The target is the Fe-S protein assembly co-chaperone HscB from Hydrogenophaga sp.

Target sequence: MNLLSNDFDIFAVPAQFELDRAALDERWKDLQREAHPDRFTTADALAQRQAMQWSVRINEAYQRLKDPLKRAAYLCELNGAPIQAENNTAMPAAFLMQQMQWREDLEEARNMEELERMADDVAQTRRDMLAGLQRTADEARNFPELARQVRALMFVERFARDVENRLDQLGQ

Starting binder sequence: MISKEEEERIREIIEDILEDFKAFIIILIREYKNNDDMSKEEFEEILERIIKFFLKALKKIIQ

Structure prediction before any mutation:
């Protein structure tokens, strides 16, 4: 492991969207055992500091790879299409209109049944978009398009949180 | 009178509303600038719908 290791290198998993989660979890546990600060004596402050820095790096990489959306965004960065770089990634007007309609529908929803139907619809959209990320990243390897899809999914994820908040409020 | 707790809750609600508004406006502007298919009239209609929705959301804070 070196300074140029990316998150996938740290866990010795392929740099792609498809991920063996069990393999990732096992590698994370092994690395955490090796890097745990309690395994270092207090006689060498440099070694202890390096172990703490490494433990933080391992956890950040794990959290990023564990989350499908963050993993896709990271793949965009590694392949020259960073999410925040621009600029020129347009989303279709139809997508924007759908997102406005969803927010208007949430505003008008009056009972648990309507909110639960919305949550189911949003969850299905999210699942479909995640499947699309895999095809774009691993099959087409089209990272500009992957970046567009990641941005769109971020928008859907924000709405999903809004629906969940309304469900929590009403379920009181 | 508004307690400090009520003021903080109101601030959080406003911040959530503004973040969504910002996201919608950024997407709309990018679509208009990067897509020859969106007319100025379509842009203005969508913008008005976004503004109307978020104005309504802000007004509800007082209710």

All structures and binding effects described here are computed predictions, and none has been measured.

What does I27→Y/R30→G, in the binder's first helix, do to the starting design? It is predicted to be strongly beneficial. The start has no reliable placement on the target, but now the binder's Y27 nestles among the target's T89, M91, L96, R151 and F155, while G30 grazes the target's loop at T89 and A90. A broad aromatic ring plausibly fills this site, and removing a long arginine may let the helix approach, though neither change is tested alone. This variant becomes the parent, the design on which further changes are made.

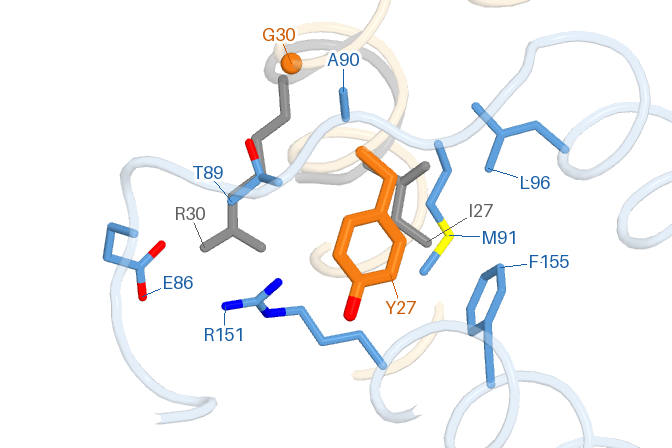
I27→Y/R30→G near the target's T89, M91, L96, R151 and F155, with old side chains in gray, new ones in orange and target residues in blue. In every panel, a dashed line is a polar contact in that particular model; only those that persist from model to model count as bonds in the text.

How does A23→G/I26→Y/R49→E fare? The prediction is strongly deleterious, and the binder no longer docks convincingly. In the parent's first helix, A23 touches the target's F155 and I26 its T89. In the second, R49 hydrogen-bonds to the target's Q101 and forms a salt bridge with its E104. Glutamate would face that acid with a like charge, and glycine tends to weaken helices, so either could contribute.

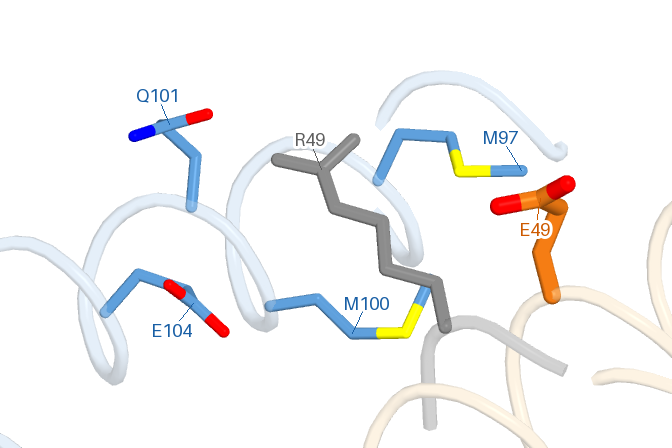
R49→E with the target's M97, M100, Q101 and E104.

What about E19→Q/E31→R, both in the first helix? This pair is predicted to be highly deleterious, leaving the binder's position uncertain. E19 only brushed the target's R158, and E31 rested against its M91 and P92. Such modest contacts do not readily explain so large an effect.

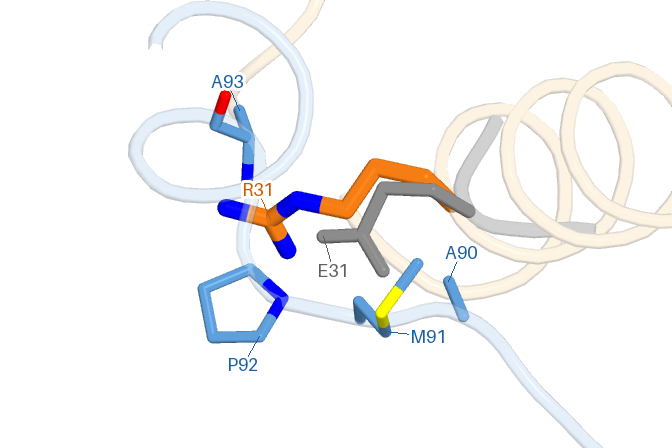
E31→R beside the target's A90, M91, P92 and A93.

What follows from D20→F/G30→T/N34→L along the same helix? A strongly deleterious effect is predicted, with no dependable docking. D20 lay against the target's R103 and R158, forming a salt bridge with R103 that phenylalanine cannot make. G30 and N34 skimmed the target's loop around A90, where a branched threonine at 30 might be crowded.

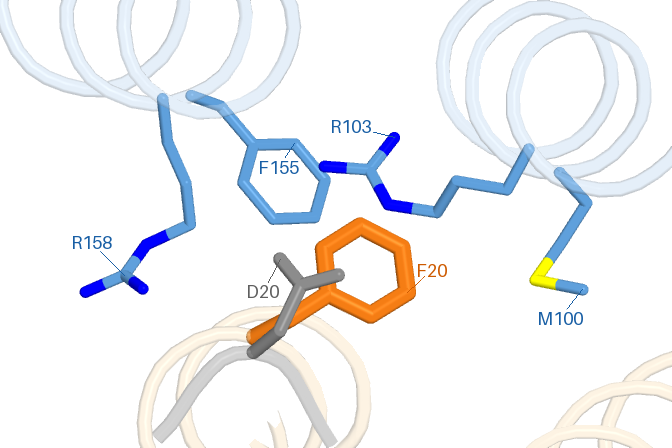
D20→F, laid onto the parent's pose, with the target's M100, R103, F155 and R158.

And N34→R/M38→G/R49→K? These changes are predicted to be very deleterious, and the binding mode becomes unclear. Besides N34's light touch on the target's A90, they disturb M38, which reached from the binder's loop to the target's A93, and R49. Lysine keeps the positive charge but may not bridge the target's Q101 and E104 as arginine's branched tip does.

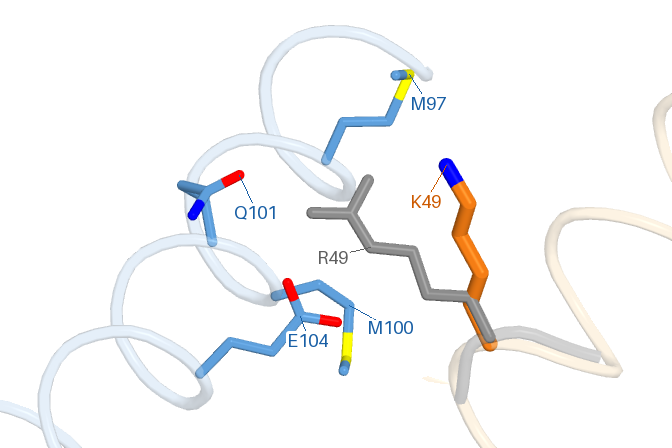
R49→K, laid onto the parent's pose, with the target's M97, M100, Q101 and E104.

Where does D16→L/D20→N/F24→Y take the first helix? The variant is predicted to be strongly deleterious and finds no settled position. D16 had no lasting partner, but asparagine at 20 gives up the charge that paired with the target's R103. F24 sat among the target's Q99, M100, R103 and F155, where an added hydroxyl may lack room or a partner.

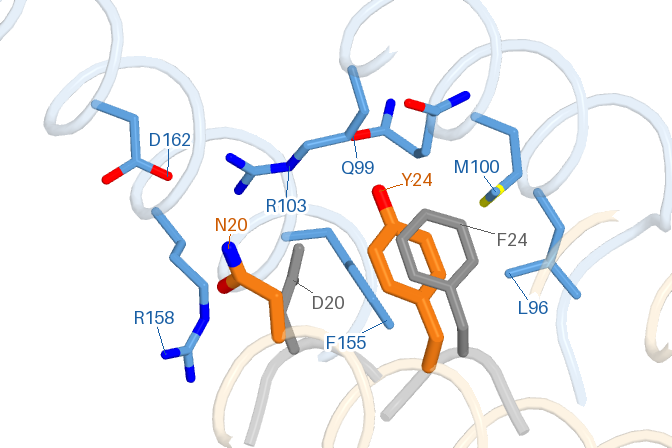
F24→Y and D20→N with the target's L96, Q99, M100, R103, F155, R158 and D162.

What happens with F24→Y/Y27→T/R49→K? The predicted effect is severely deleterious, with no trustworthy complex. Two of these changes have already appeared in variants that lost their placement. The third swaps the binder's Y27 for a side chain probably too short to span from the target's M91 to its F155.

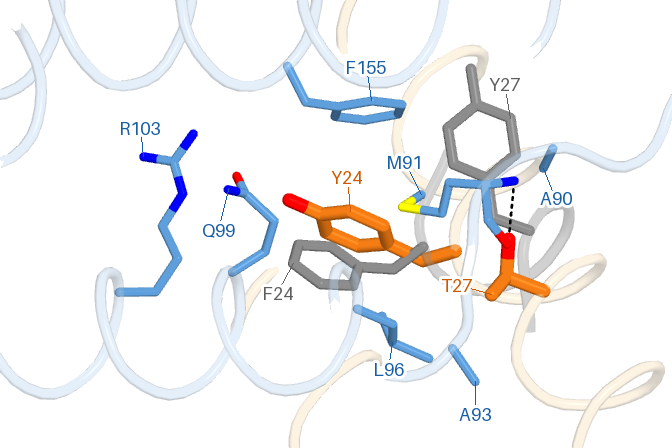
Y27→T and F24→Y with the target's M91, L96, Q99, R103 and F155.

How about F24→H/L28→H, a turn apart in the first helix? Prediction makes this strongly deleterious, and the docking is again unresolved. F24 covered the target's M100 and F155, and L28 leaned on its L96. Polar histidines are likely a poor match for that greasy surface.

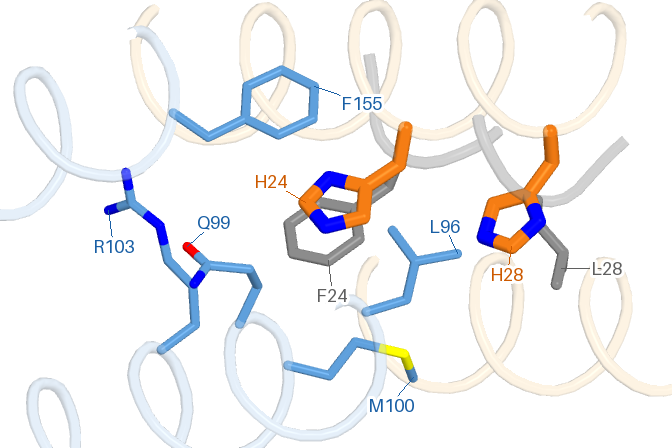
F24→H/L28→H with the target's L96, Q99, M100, R103 and F155.

What does R49→N/I50→M/F53→W do in the second helix? It is predicted to be highly deleterious, although the binder stays docked. N49 touches the target's M97, but the arginine's links to Q101 and E104 are gone. M50 adds the target's L96 to the existing M100 contact, and W53 meets the target's M100, R103 and E104 just as F53 did. Elsewhere, the binder's K60 loses its salt bridge to the target's E107, and D20 its contact with R158. The extra bulk apparently cannot replace these interactions.

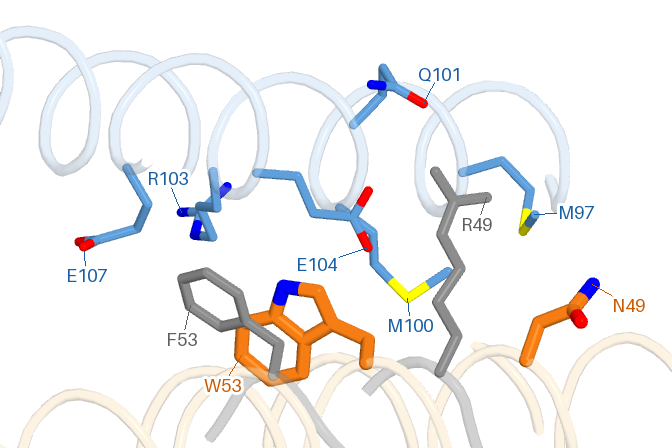
F53→W and R49→N with the target's M97, M100, Q101, R103, E104 and E107.

What comes of E19→P/D20→S in the first helix? A large deleterious effect is predicted. P19 grazes the target's R158 as E19 did, while S20 hydrogen-bonds to R158 but gives up the salt bridge with R103. The binder's I46 gains contact with the target's A93, and Y27 slips off its L96. The lost charge and proline's tendency to distort a helix are both plausible causes.

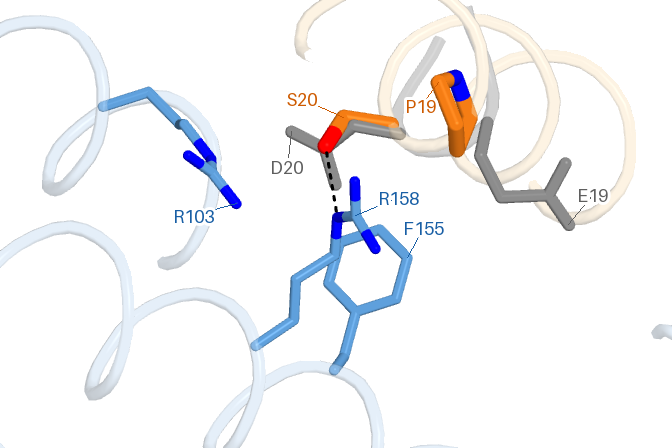
D20→S and E19→P with the target's R103, F155 and R158.

How does the parent respond to Y27→F/L28→F/I50→Q? The outcome is predicted to be strongly deleterious, with no clear placement. Position 27 keeps its ring but loses its hydroxyl, position 28 grows bulkier beside the target's L96, and I50, which lay against the target's M100, turns polar. Any of these could disturb the fit.

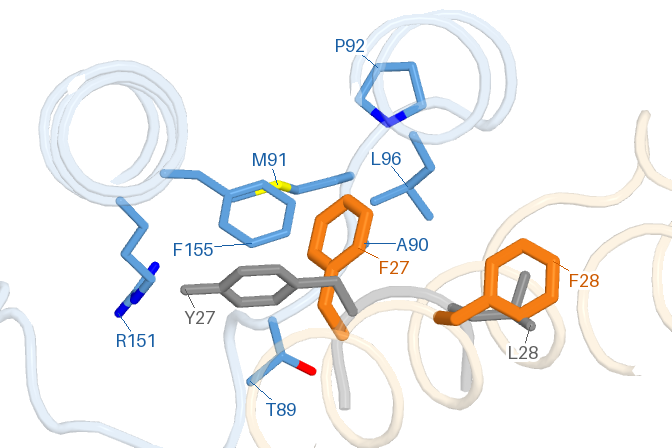
Y27→F and L28→F, laid onto the parent's pose, with the target's T89, M91, L96, R151 and F155.

What is the effect of D16→H/I46→H/L55→I? It is predicted to be beneficial. Where D16 made no lasting contact, H16 lies against the target's R158 and D162 and hydrogen-bonds to both, with a backbone bond in the case of R158. In the second helix, H46 touches the target's M97 as isoleucine did, and position 55 stays clear of the target. The binder's F24 also gains the target's L96 and E31 its A93, though D20 now sits near the like-charged D162. H16 is the likeliest contributor, but it is not isolated. All three changes pass into the new parent.

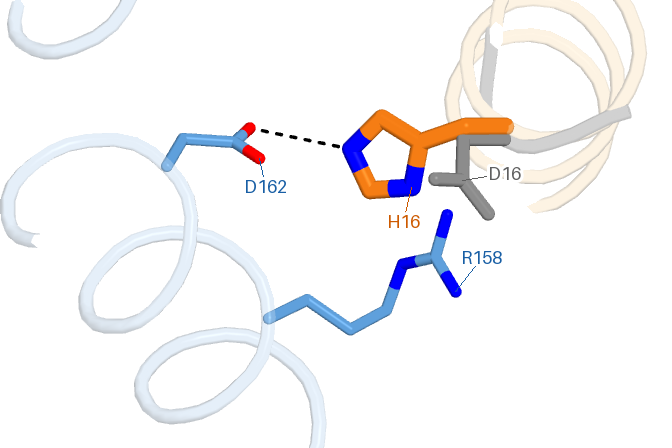
D16→H with the target's R158 and D162.

What does A23→L/N34→E/E48→K bring? The predicted effect is beneficial. L23 keeps alanine's contact with the target's F155 and extends to its R158. N34 only skimmed the target's loop, whereas E34 lies against N88 and A90 and hydrogen-bonds to the backbone of N88 and T89. Position 48, in the second helix, has no steady partner before or after. The binder's E19 settles against the target's R158, and E31 trades A93 for A90. Longer side chains at 23 and 34 seem to reach useful surface, and this variant becomes the parent.

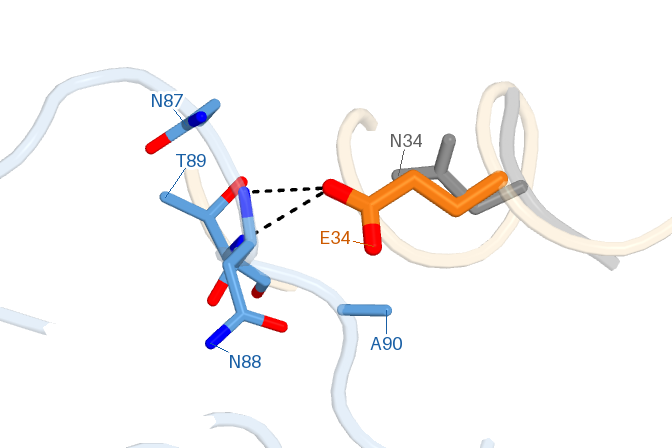
N34→E with the target's N87, N88, T89 and A90.

How does K22→I/F24→T/H46→Y compare with this parent? It is predicted to be deleterious. Position 22 remains off the interface, and Y46 adds the target's A93 to M97. T24 keeps the target's L96 and M100 but loses Q99, R103 and F155, while H16's hydrogen bonds to the target's R158 disappear. The binder's E19 gains a salt bridge with R158, yet the missing ring probably matters more.

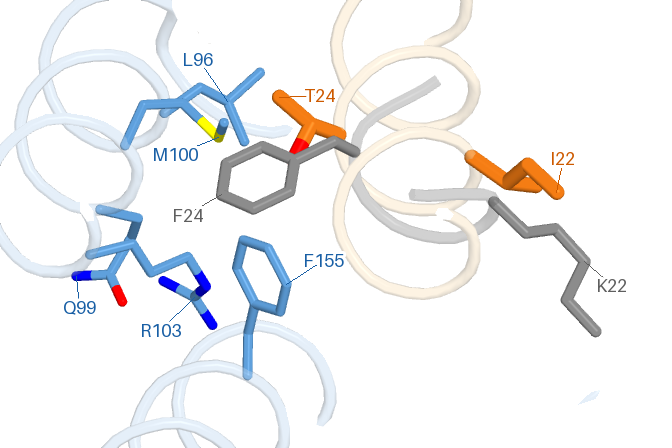
F24→T and K22→I with the target's L96, Q99, M100, R103 and F155.

And D20→A/Y27→F/I50→T? This combination is predicted to be severely deleterious, and no reliable docking survives. By now the binder's D20 forms salt bridges with the target's R103 and R158, which alanine cannot do. Y27 loses its hydroxyl, and I50 becomes smaller and more polar beside the target's M100, so the cause cannot be singled out.

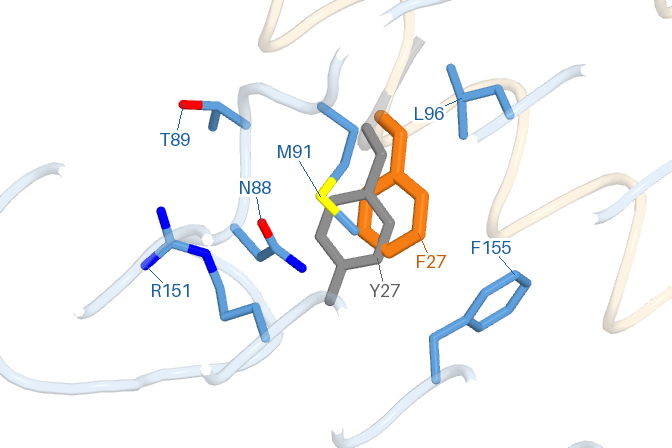
Y27→F with the target's T89, M91, L96, R151 and F155.

What happens toward the end of the first helix with E31→V/E34→I? A deleterious effect is predicted. V31 touches the target's A93 instead of A90, M91 and P92. I34 keeps A90 but cannot hydrogen-bond to the loop's backbone, and the binder's Y27 loses the target's R151. A new salt bridge from the binder's K56 to the target's E108 does not appear to compensate, suggesting that this loop suits long, polar partners.

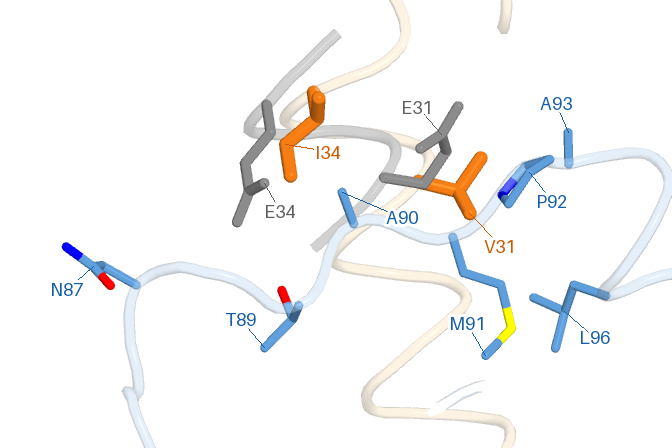
E31→V/E34→I with the target's N87, T89, A90, M91, P92 and A93.

Where does F24→T/E31→A/F53→L lead? The variant is predicted to be deleterious. T24 only grazes the target's L96, M100 and F155, and A31 its M91, A93 and L96. L53 retains the target's R103 and E104 but lets go of M100. The binder's E34 and R49 also lose hydrogen bonds to the target's N88 and Q101, respectively. The smaller side chains probably leave the interface underfilled.

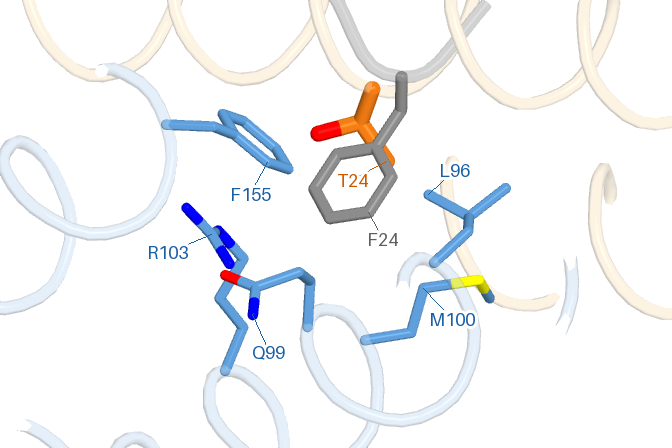
F24→T with the target's L96, Q99, M100, R103 and F155.

What of F24→T/K33→L/E34→Q? Here the prediction is strongly deleterious. T24 makes only faint contact with the target's M100 and F155, and position 33 stays away from the target. Q34 hydrogen-bonds to the target's T89 and touches A90, but loses N88. The drop exceeds that of the other T24 variants, perhaps because of the looser hold on the loop, though the accompanying changes differ.

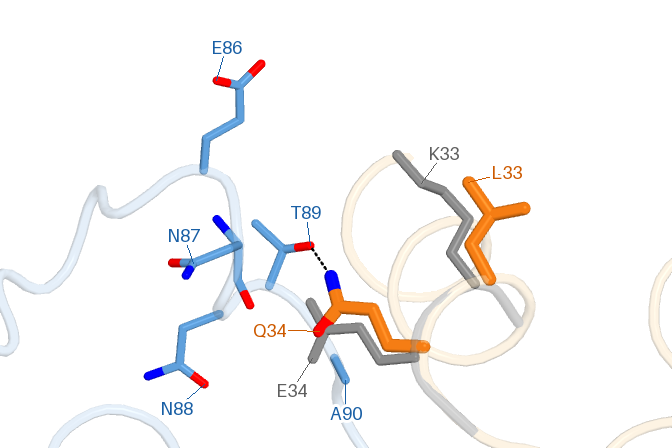
E34→Q and K33→L with the target's N87, N88, T89 and A90.

How does F24→V/Y27→F/L28→K turn out? It is predicted to be highly deleterious, leaving no convincing pose. All three binder positions touched the target's L96. Valine covers less surface than F24, F27 lacks the hydroxyl, and lysine brings a charge to a nonpolar patch. Every F27 variant loses its placement, but each carries other changes, so the hydroxyl's role remains unproven.

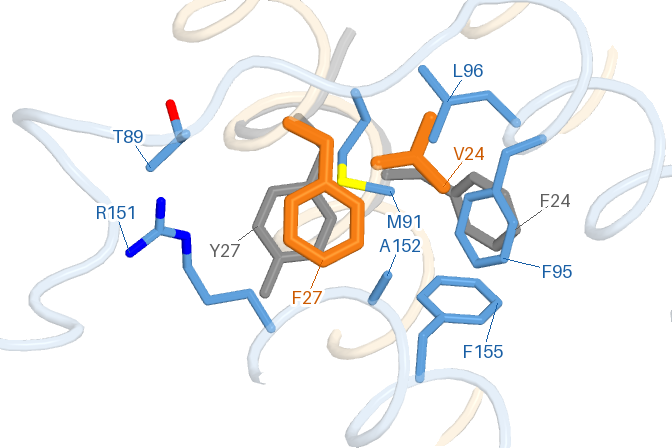
Y27→F and F24→V with the target's T89, M91, L96, R151 and F155.

The best design overall is the parent carrying D16→H/A23→L/I27→Y/R30→G/N34→E/I46→H/E48→K/L55→I. It has a confidently modelled interface, and together its changes are predicted to be strongly beneficial relative to the start.

Final binder sequence: MISKEEEERIREIIEHILEDFKLFIIYLIGEYKENDDMSKEEFEEHLKRIIKFFIKALKKIIQ

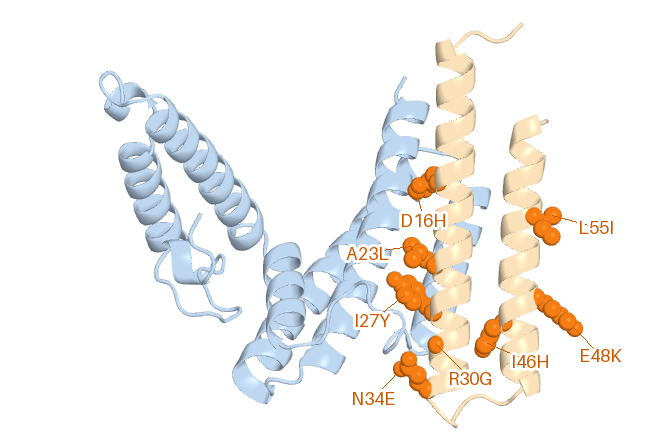
The final complex, with the target in pale blue, the binder in pale orange and side chains that differ from the start as orange spheres.

What, then, does this target want from a binder? The predictions favor a hydrophobic center over the target's M91, L96, M100 and F155, supplied by the binder's aromatic F24, Y27 and F53 and aliphatic L23, L28 and I50. Around it they favor matched charges: the binder's D20 for the target's R103 and R158, R49 for E104 and Q101, and K60 for E107. At one end, a histidine at binder position 16 hydrogen-bonds to the target's R158 and D162. At the other, the target's loop from N88 to P92 is suited by glutamates at binder positions 31 and 34, with a glycine at 30.

The predictions disfavor variants that shrink or add polarity to the center, replace Y27, remove the acid at 20, substitute R49 or put proline within the first helix. Because the changes always came in groups, these preferences are inferences rather than the isolated effects of single residues.